Nanobody variants against a Clostridium DUF2577 domain-containing protein

The target is a DUF2577 domain-containing protein from Clostridium: MDPYAKIIHSMRRQGAKNNPPGIYIGTITSPPPNLVIQVDDMPLYKDDILIADYLLSGYSRQVTITGGEGTAIEATNSDLNEGDTVVLMPTIDMQTWILLCKAVSL

The starting nanobody, numbered sequentially along its chain, is: QVQLQESGGGLVMTGGSLRLSCAVSGRTDSIKLFAWFRQAPGKEREFVSGMRAKYPFTYSADSVKDRFTISRDKTKNTVYLQMNSLKPEDTAVYYCAARRSLLFLRWKPDDAYDYWGQGTQVTVSS

Folding the sequences together gives this model.
């Protein structure tokens, strides 16, 4: 079966006929800049994906330090690597997949 | 607007090979997927093989996956279906199709294809 059609069948089987798609687990098979994420049999490519900005290398933000002394820069340590498990959610039109976060087993 | 035109069909003996061509014209930068479908007499149209337009990913129906190969030459704006080890069961009208959407929430997956060619007949004789 066409893997892009197969995922649609899986979405319908897992939910009621009119329910929107939920959250999906994927695996990074190629890291940025040529990002590929595998969801079941369906590869998603960088043009299919919108990445939460805090997952990008070099993301930083200012934080207020408890104790009243100034501000600091918080930089992410969340590089996207081959083999990483990630959480995705498709947009309602199913044309874009939002990469929300990495996930790990404890 | 995208236009698709198939060619290369014909009569071939069992075990033979044939390469179908699909000339693609118009604006193709929005196309996500190209595919081949086929329809035998008295049967519903069925998926044969497909590919991502911009990425090196192809997929085929189980009945043809080791015999048929989809490919694209961007320089010639042409999508191909290489058919090897042909069987009488492969006799059908073959259609080239293209879609702009990655996924589309519909009852029938083939409803997602926006553009279709007119078809080319392939006949495999014993």
């Amino acid at each position: 079966m066409d893997p892009y059609a197969k995922i649609i069948h899986s979405m319908r089987r897992q939910g009621a006929k009119n329910n929107p798609p939920g959250i999906y687990i994927g695996t990074i098979t190629s890291p940025p800049p040529n990002l590929v994420i595998q969801v079941d049999d369906m590869p998603l490519y960088k043009d299919d994906i919108l990445i939460a900005d805090y997952l990008l290398s070099g993301y930083s933000r200012q934080v207020t330090i408890t104790g009243g002394e100034g501000t600091a820069i918080e930089a992410t340590n969340s590089d996207l690597n081959e083999g990483d498990t990630v959480v995705l959610m498709p947009t309602i039109d199913m044309q874009t997949w939002i990469l929300l976060c990495k996930a790990v087993s404890l | 607007q995208v236009q698709l035109q198939e060619s290369g069909g014909g009569l071939v003996m069992t075990g033979g090979s044939l390469r179908l061509s699909c000339a693609v014209s118009g604006r193709t930068d929005s196309i996500k997927l190209f595919a081949w479908f086929r329809q035998a007499p008295g049967k519903e149209r069925e998926f044969v093989s497909g590919m991502r337009a911009k990425y090196p990913f192809t997929y085929s129906a189980d009945s043809v996956k080791d015999r048929f190969t989809i490919s694209r030459d961007k320089t010639k704006n042409t999508v191909y279906l290489q058919m090897n080890s042909l069987k009488p069961e492969d006799t059908a009208v073959y259609y080239c199709a293209a879609r702009r959407s990655l996924l589309f929430l519909r009852w029938k997956p083939d409803d997602a294809y926006d553009y279709w060619g007119q078809g080319t007949q392939v006949t495999v004789s014993s």

All structures and binding effects here are computed predictions, not measurements.

What happens when the nanobody's CDR2 takes the mutation R52L?

Prediction: The variant is predicted to bind far worse. R52 forms a salt bridge with target D48, hydrogen bonds to target Y4 and rests against Y4 and Y45. Leucine offers neither charge nor side-chain hydrogen bonds, which may be why the variant cannot be placed reliably.

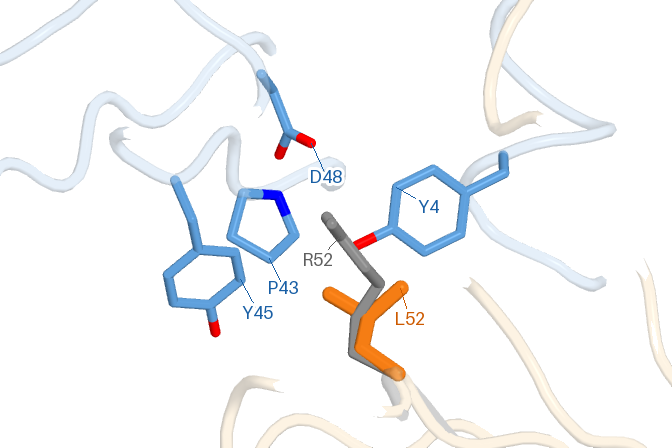
R52L near target Y4, P43, Y45 and D48, with the old side chain gray, the new one orange and target residues blue. Here and below, any dashes link polar atoms that lie close in one sampled model; some don't hold up in repeat predictions, and the text doesn't count them.

What about Y55K in CDR2, with S101G and F104G in CDR3?

Prediction: The combination is predicted to be deleterious, and its pose is uncertain. Y55 lies against target Y45 and hydrogen bonds to target D47, whereas S101 and F104 only graze the target. Losing the tyrosine is a plausible cause, but this variant cannot separate the mutations.

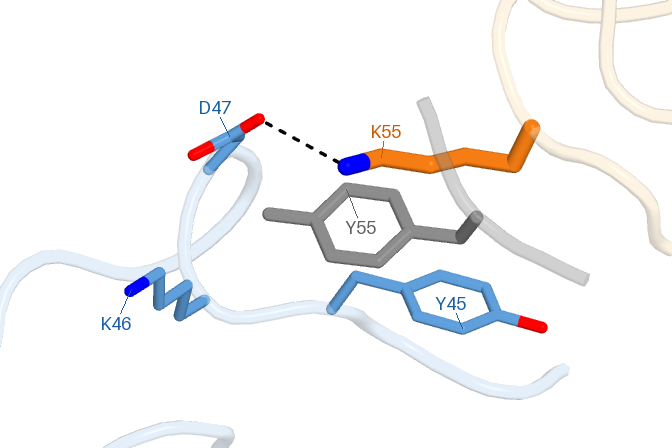
Y55K beside target Y45, K46 and D47.

How does the starting design respond to F57Q in CDR2 and R100L in CDR3?

Prediction: Predicted binding is much worse, with no dependable pose. F57 covers target P3, Y4, P43 and Y45, while R100 just brushes target Q95. Polar glutamine may be a poor substitute among those rings, though either mutation could contribute.

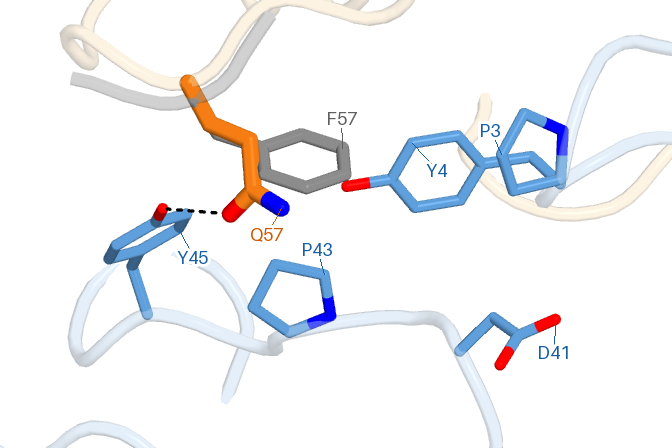
F57Q among target P3, Y4, D41, P43 and Y45.

What follows from pairing F104G with W107F in CDR3?

Prediction: This variant is predicted to bind better and becomes the best design so far. The pose shifts: W107 lay against target R12, but F107 sits on target D41 and M42, and position 104 goes from grazing target I8 to grazing Y24 and M94. The nanobody's L33 reaches target M42, its Y59 reaches D41, and its R52 hydrogen bonds to the P43 backbone, while some contacts with target Y45, D47 and D48 are lost. Smaller side chains may permit this new seating, but neither mutation can take the credit alone.

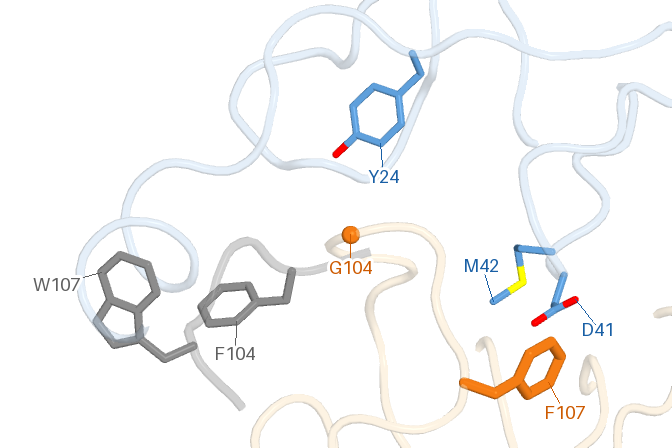
W107F and F104G with target Y24, D41 and M42, the old binder laid onto the new pose.

How does that design fare with R52Q, S101R and F107R?

Prediction: The set is predicted to be very harmful, and no trustworthy pose emerges. Glutamine cannot keep R52's salt bridge to target D48, and arginine replaces the ring lying on target D41 and M42. Position 101, previously just skimming target M94 and Q95, also gains bulk and charge. Any of these could be responsible.

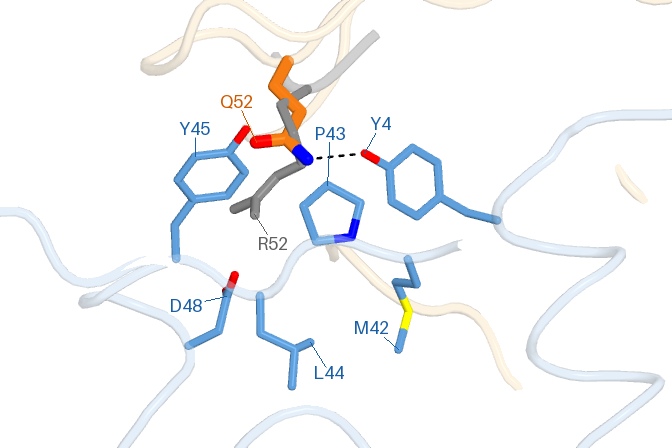
R52Q near target P43, Y45 and D48.

What do L33V in CDR1 and R99M in CDR3 do together?

Prediction: They are predicted to be neutral and are not kept. Valine rests on target M42 as leucine did, and position 99 has no lasting target contact either way. New contacts elsewhere, including a hydrogen bond from the nanobody's K32 to the target's Q95 backbone, bring no clear predicted gain.

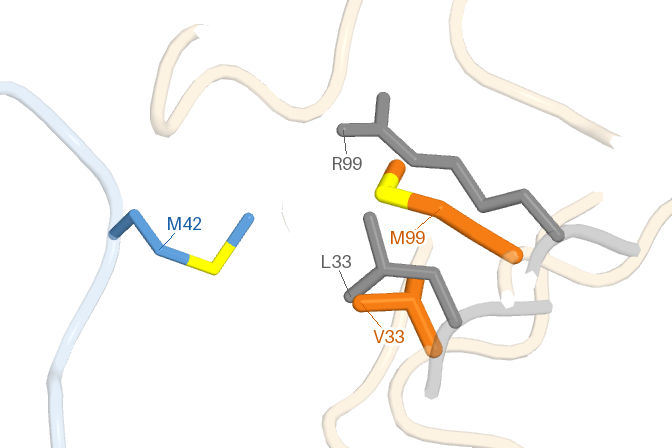
L33V and R99M with target M42.

What is the effect of L105S in CDR3?

Prediction: The variant is predicted to bind worse. L105 nestles among target Y24, V39, M42, L44 and W97, a hydrophobic patch that small, polar serine no longer holds. The pose shifts, and the nanobody's L33, R52 and Y59 lose contacts too, suggesting that this leucine anchors the arrangement.

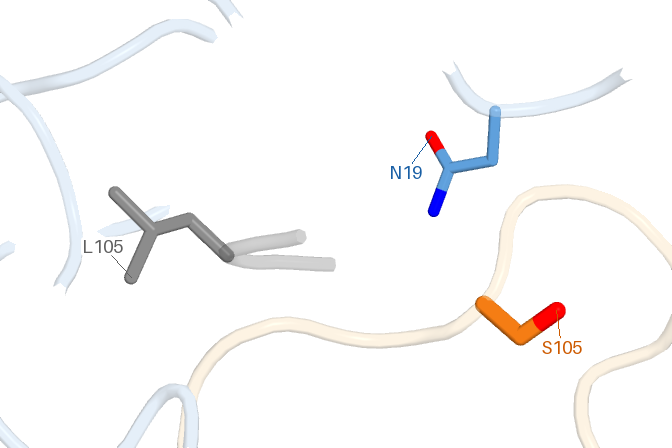
L105S with target N19, the old binder laid onto the new pose.

What comes of combining L33V, F57Y and L103P, spread across the CDRs?

Prediction: The combination is predicted to be beneficial and is now the best design so far. Y57 keeps phenylalanine's contact with target P43 and adds hydrogen bonds to target Q38 and the D41 backbone. V33 only grazes target M42, and P103 retains target M94 but lets go of P20. The nanobody's K32 also engages target Q95, and its R52 settles against P43. The added hydroxyl is an appealing explanation, although F57Y is not tested alone.

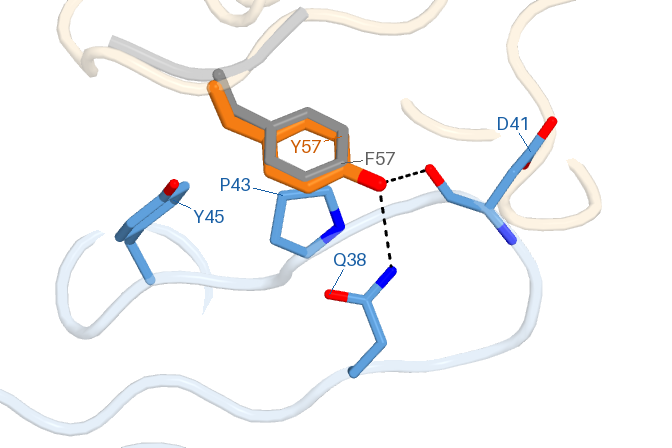
F57Y beside target Q38, D41, P43 and Y45.

Where does R106G in CDR3 take this design?

Prediction: Binding is predicted to worsen. R106 only skims target D40, D41 and M42, and glycine still skims the last two. Elsewhere, the nanobody's L102 gains contacts while its R52, P103 and L105 lose some. Glycine may loosen the loop, or the positive charge may suit the nearby aspartates; the contacts do not settle it.

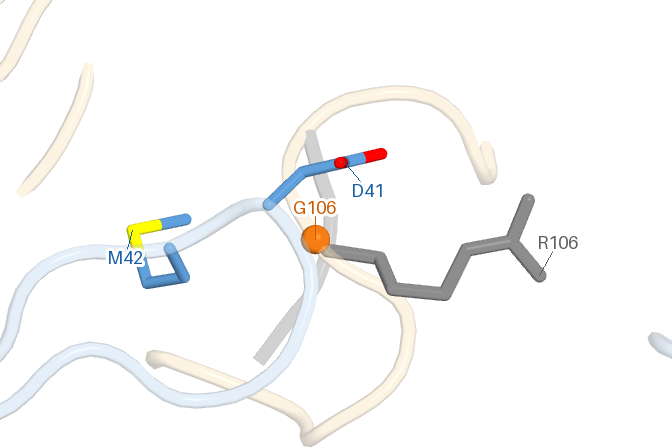
R106G near target D41 and M42, the old binder laid onto the new pose.

How do L105S, F107P and A112I in CDR3 play out?

Prediction: A large loss of binding is predicted. S105 leaves the hydrophobic patch, and P107 gives up the ring's contacts with target D41, M42 and P43. Position 112 stays off the target. The pose moves, and the nanobody's Y57 loses its bond to target Q38. Removing both hydrophobic side chains probably costs the loop its grip, though their shares are unknown.

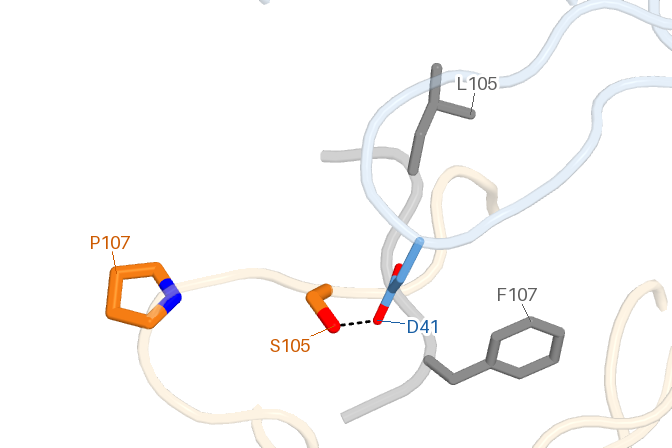
L105S and F107P with target D41, the old binder laid onto the new pose.

What does A112G do by itself?

Prediction: It is predicted to be harmful. Neither residue makes a steady target contact, so there is no direct explanation. The nanobody's R52, Y57 and L105 lose their contacts with target P43, Q38 and Y24, respectively, perhaps because a more flexible CDR3 seats differently.

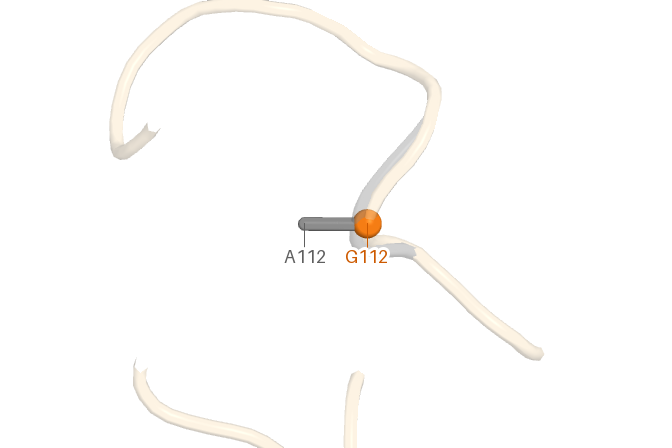
A112G, with the old binder laid onto the new pose and no target residue close enough to draw.

What if CDR1 carries K32I?

Prediction: This variant is predicted to bind much worse. In the best design so far, K32 forms a salt bridge with target D48, lies against target Q95 and hydrogen bonds to its backbone. Isoleucine keeps none of this, suggesting that the spot calls for a long, positively charged side chain.

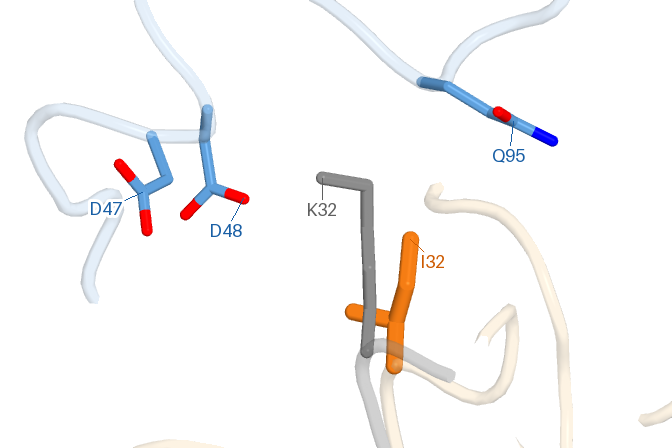
K32I near target D47, D48 and Q95.

How does the design respond to L105K?

Prediction: The mutation is predicted to be strongly deleterious. Lysine abandons leucine's patch and merely brushes target D40, probably because burying a charge among nonpolar residues is costly. A new salt bridge between the nanobody's K54 and target D47 does not compensate.

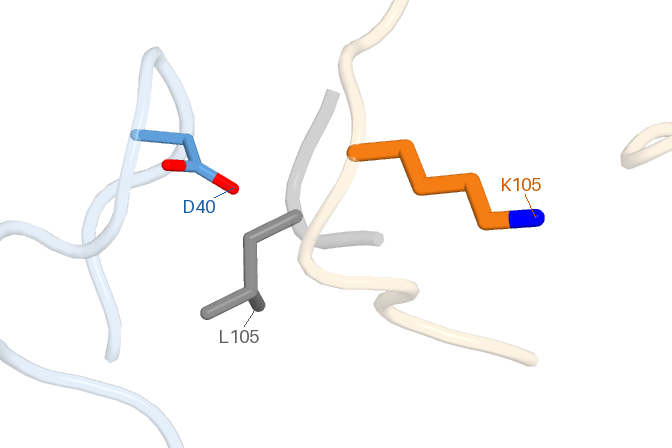
L105K near target D40, the old binder laid onto the new pose.

And what about L105F?

Prediction: Far worse binding is predicted here too. Phenylalanine is hydrophobic, yet it also leaves the patch and only grazes target D40, while the nanobody's Y55 and Y57 lose contacts with target D47 and Q38. Taken with serine and lysine, this suggests that the site needs leucine's size and branched shape as well as its nonpolar character.

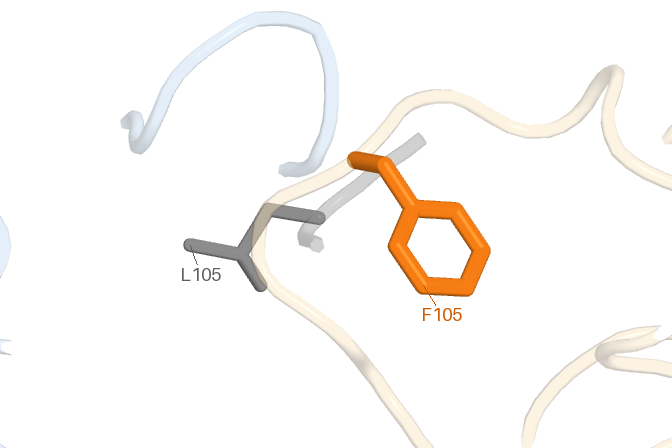
L105F, with the old binder laid onto the new pose and no target residue close enough to draw.

What does Y55K do on its own?

Prediction: The variant is predicted to bind worse. Lysine still lies against target Y45 but loses tyrosine's packing and hydrogen bond with target D47. Despite the opposite charges, no salt bridge replaces them, so the ring and hydroxyl appear to fit this spot better.

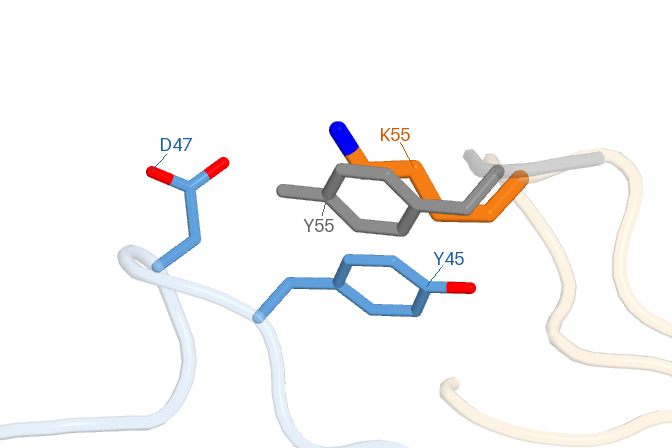
Y55K beside target Y45 and D47.

How does R99M fare as a single mutation?

Prediction: It is predicted to be helpful, giving a new best design so far. Arginine and methionine both just graze target M42. The nanobody's S101 gains contact with target Q95, while its L102 and P103 lose contact with target D48 and M94. These changes do not clearly explain the gain. Since R99M was predicted to be neutral alongside L33V in an earlier design, its effect may depend on its surroundings.

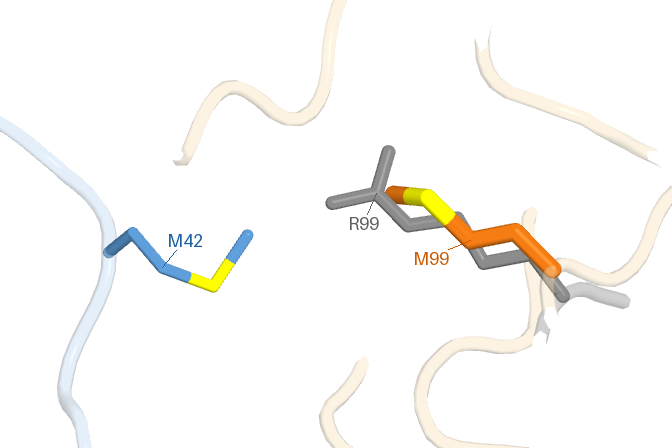
R99M near target M42.

What happens with G104P, F107P and D110P in CDR3?

Prediction: Together they are predicted to be very harmful. P104 presses on target Y24, M94 and W97, which glycine only skimmed, but P107 loses target D41 and M42, and position 110 remains out of contact. The nanobody's R52 and Y57 lose hydrogen bonds to target P43 and Q38. The missing ring, the backbone constraints of proline or both may outweigh the new packing.

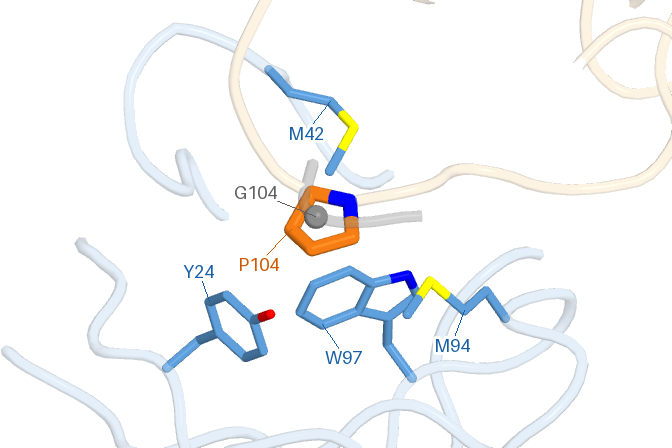
G104P with target Y24, M42, M94 and W97.

What is the result of F107N?

Prediction: The variant is predicted to bind worse. Asparagine does not maintain phenylalanine's contacts with target D41 and M42. The pose shifts, and the nanobody's Y57 loses its hold on target Q38 and D41. The ring therefore seems to help keep CDR2 in place as well.

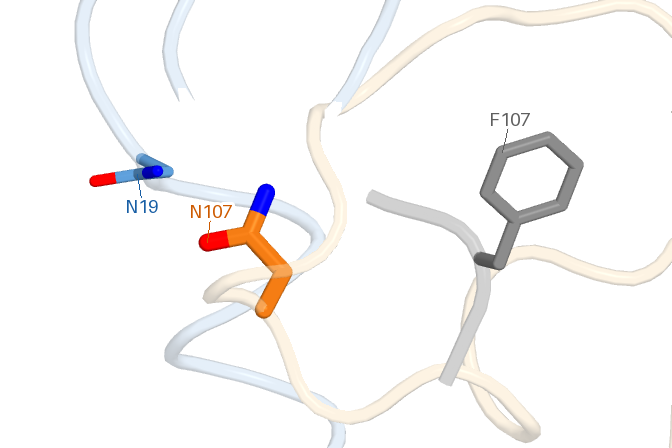
F107N with target N19, the old binder laid onto the new pose.

The best design overall carries L33V, F57Y, R99M, L103P, F104G and W107F. It has a confidently modelled interface and is predicted to bind far better than the start.

Its sequence is: QVQLQESGGGLVMTGGSLRLSCAVSGRTDSIKVFAWFRQAPGKEREFVSGMRAKYPYTYSADSVKDRFTISRDKTKNTVYLQMNSLKPEDTAVYYCAAMRSLPGLRFKPDDAYDYWGQGTQVTVSS

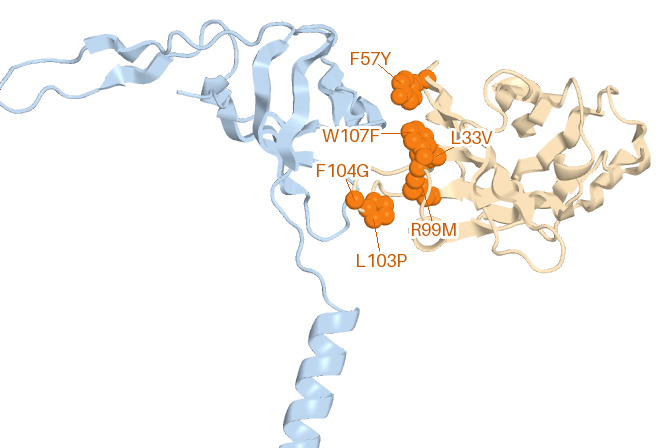
The final complex, with the target pale blue, the binder pale orange and side chains that differ from the start as orange spheres.

What does this target want from a binder?

The predictions favor a hydrophobic anchor with well-placed polar contacts around it. In CDR3, leucine at 105 fits the patch of target Y24, V39, M42, L44 and W97, and phenylalanine at 107 covers target D41 and M42. The nanobody's S101 and L102 add contacts around target M94, including a backbone-to-backbone hydrogen bond from L102.

Long, positive side chains are favored at binder positions 32 and 52, where both pair with target D48 and bond to the backbone of target Q95 and P43, respectively. Tyrosines at binder positions 55, 57 and 59 combine packing with hydrogen bonds to target D47, Q38 and D41, though position 59 is never varied.

The predictions argue against polar, charged or aromatic replacements at binder position 105, losing the ring at 107, nonpolar residues at 32 or 52, and lysine at 55. Glycine is also disfavored at 106 and 112, even though those positions make little or no direct contact with the target.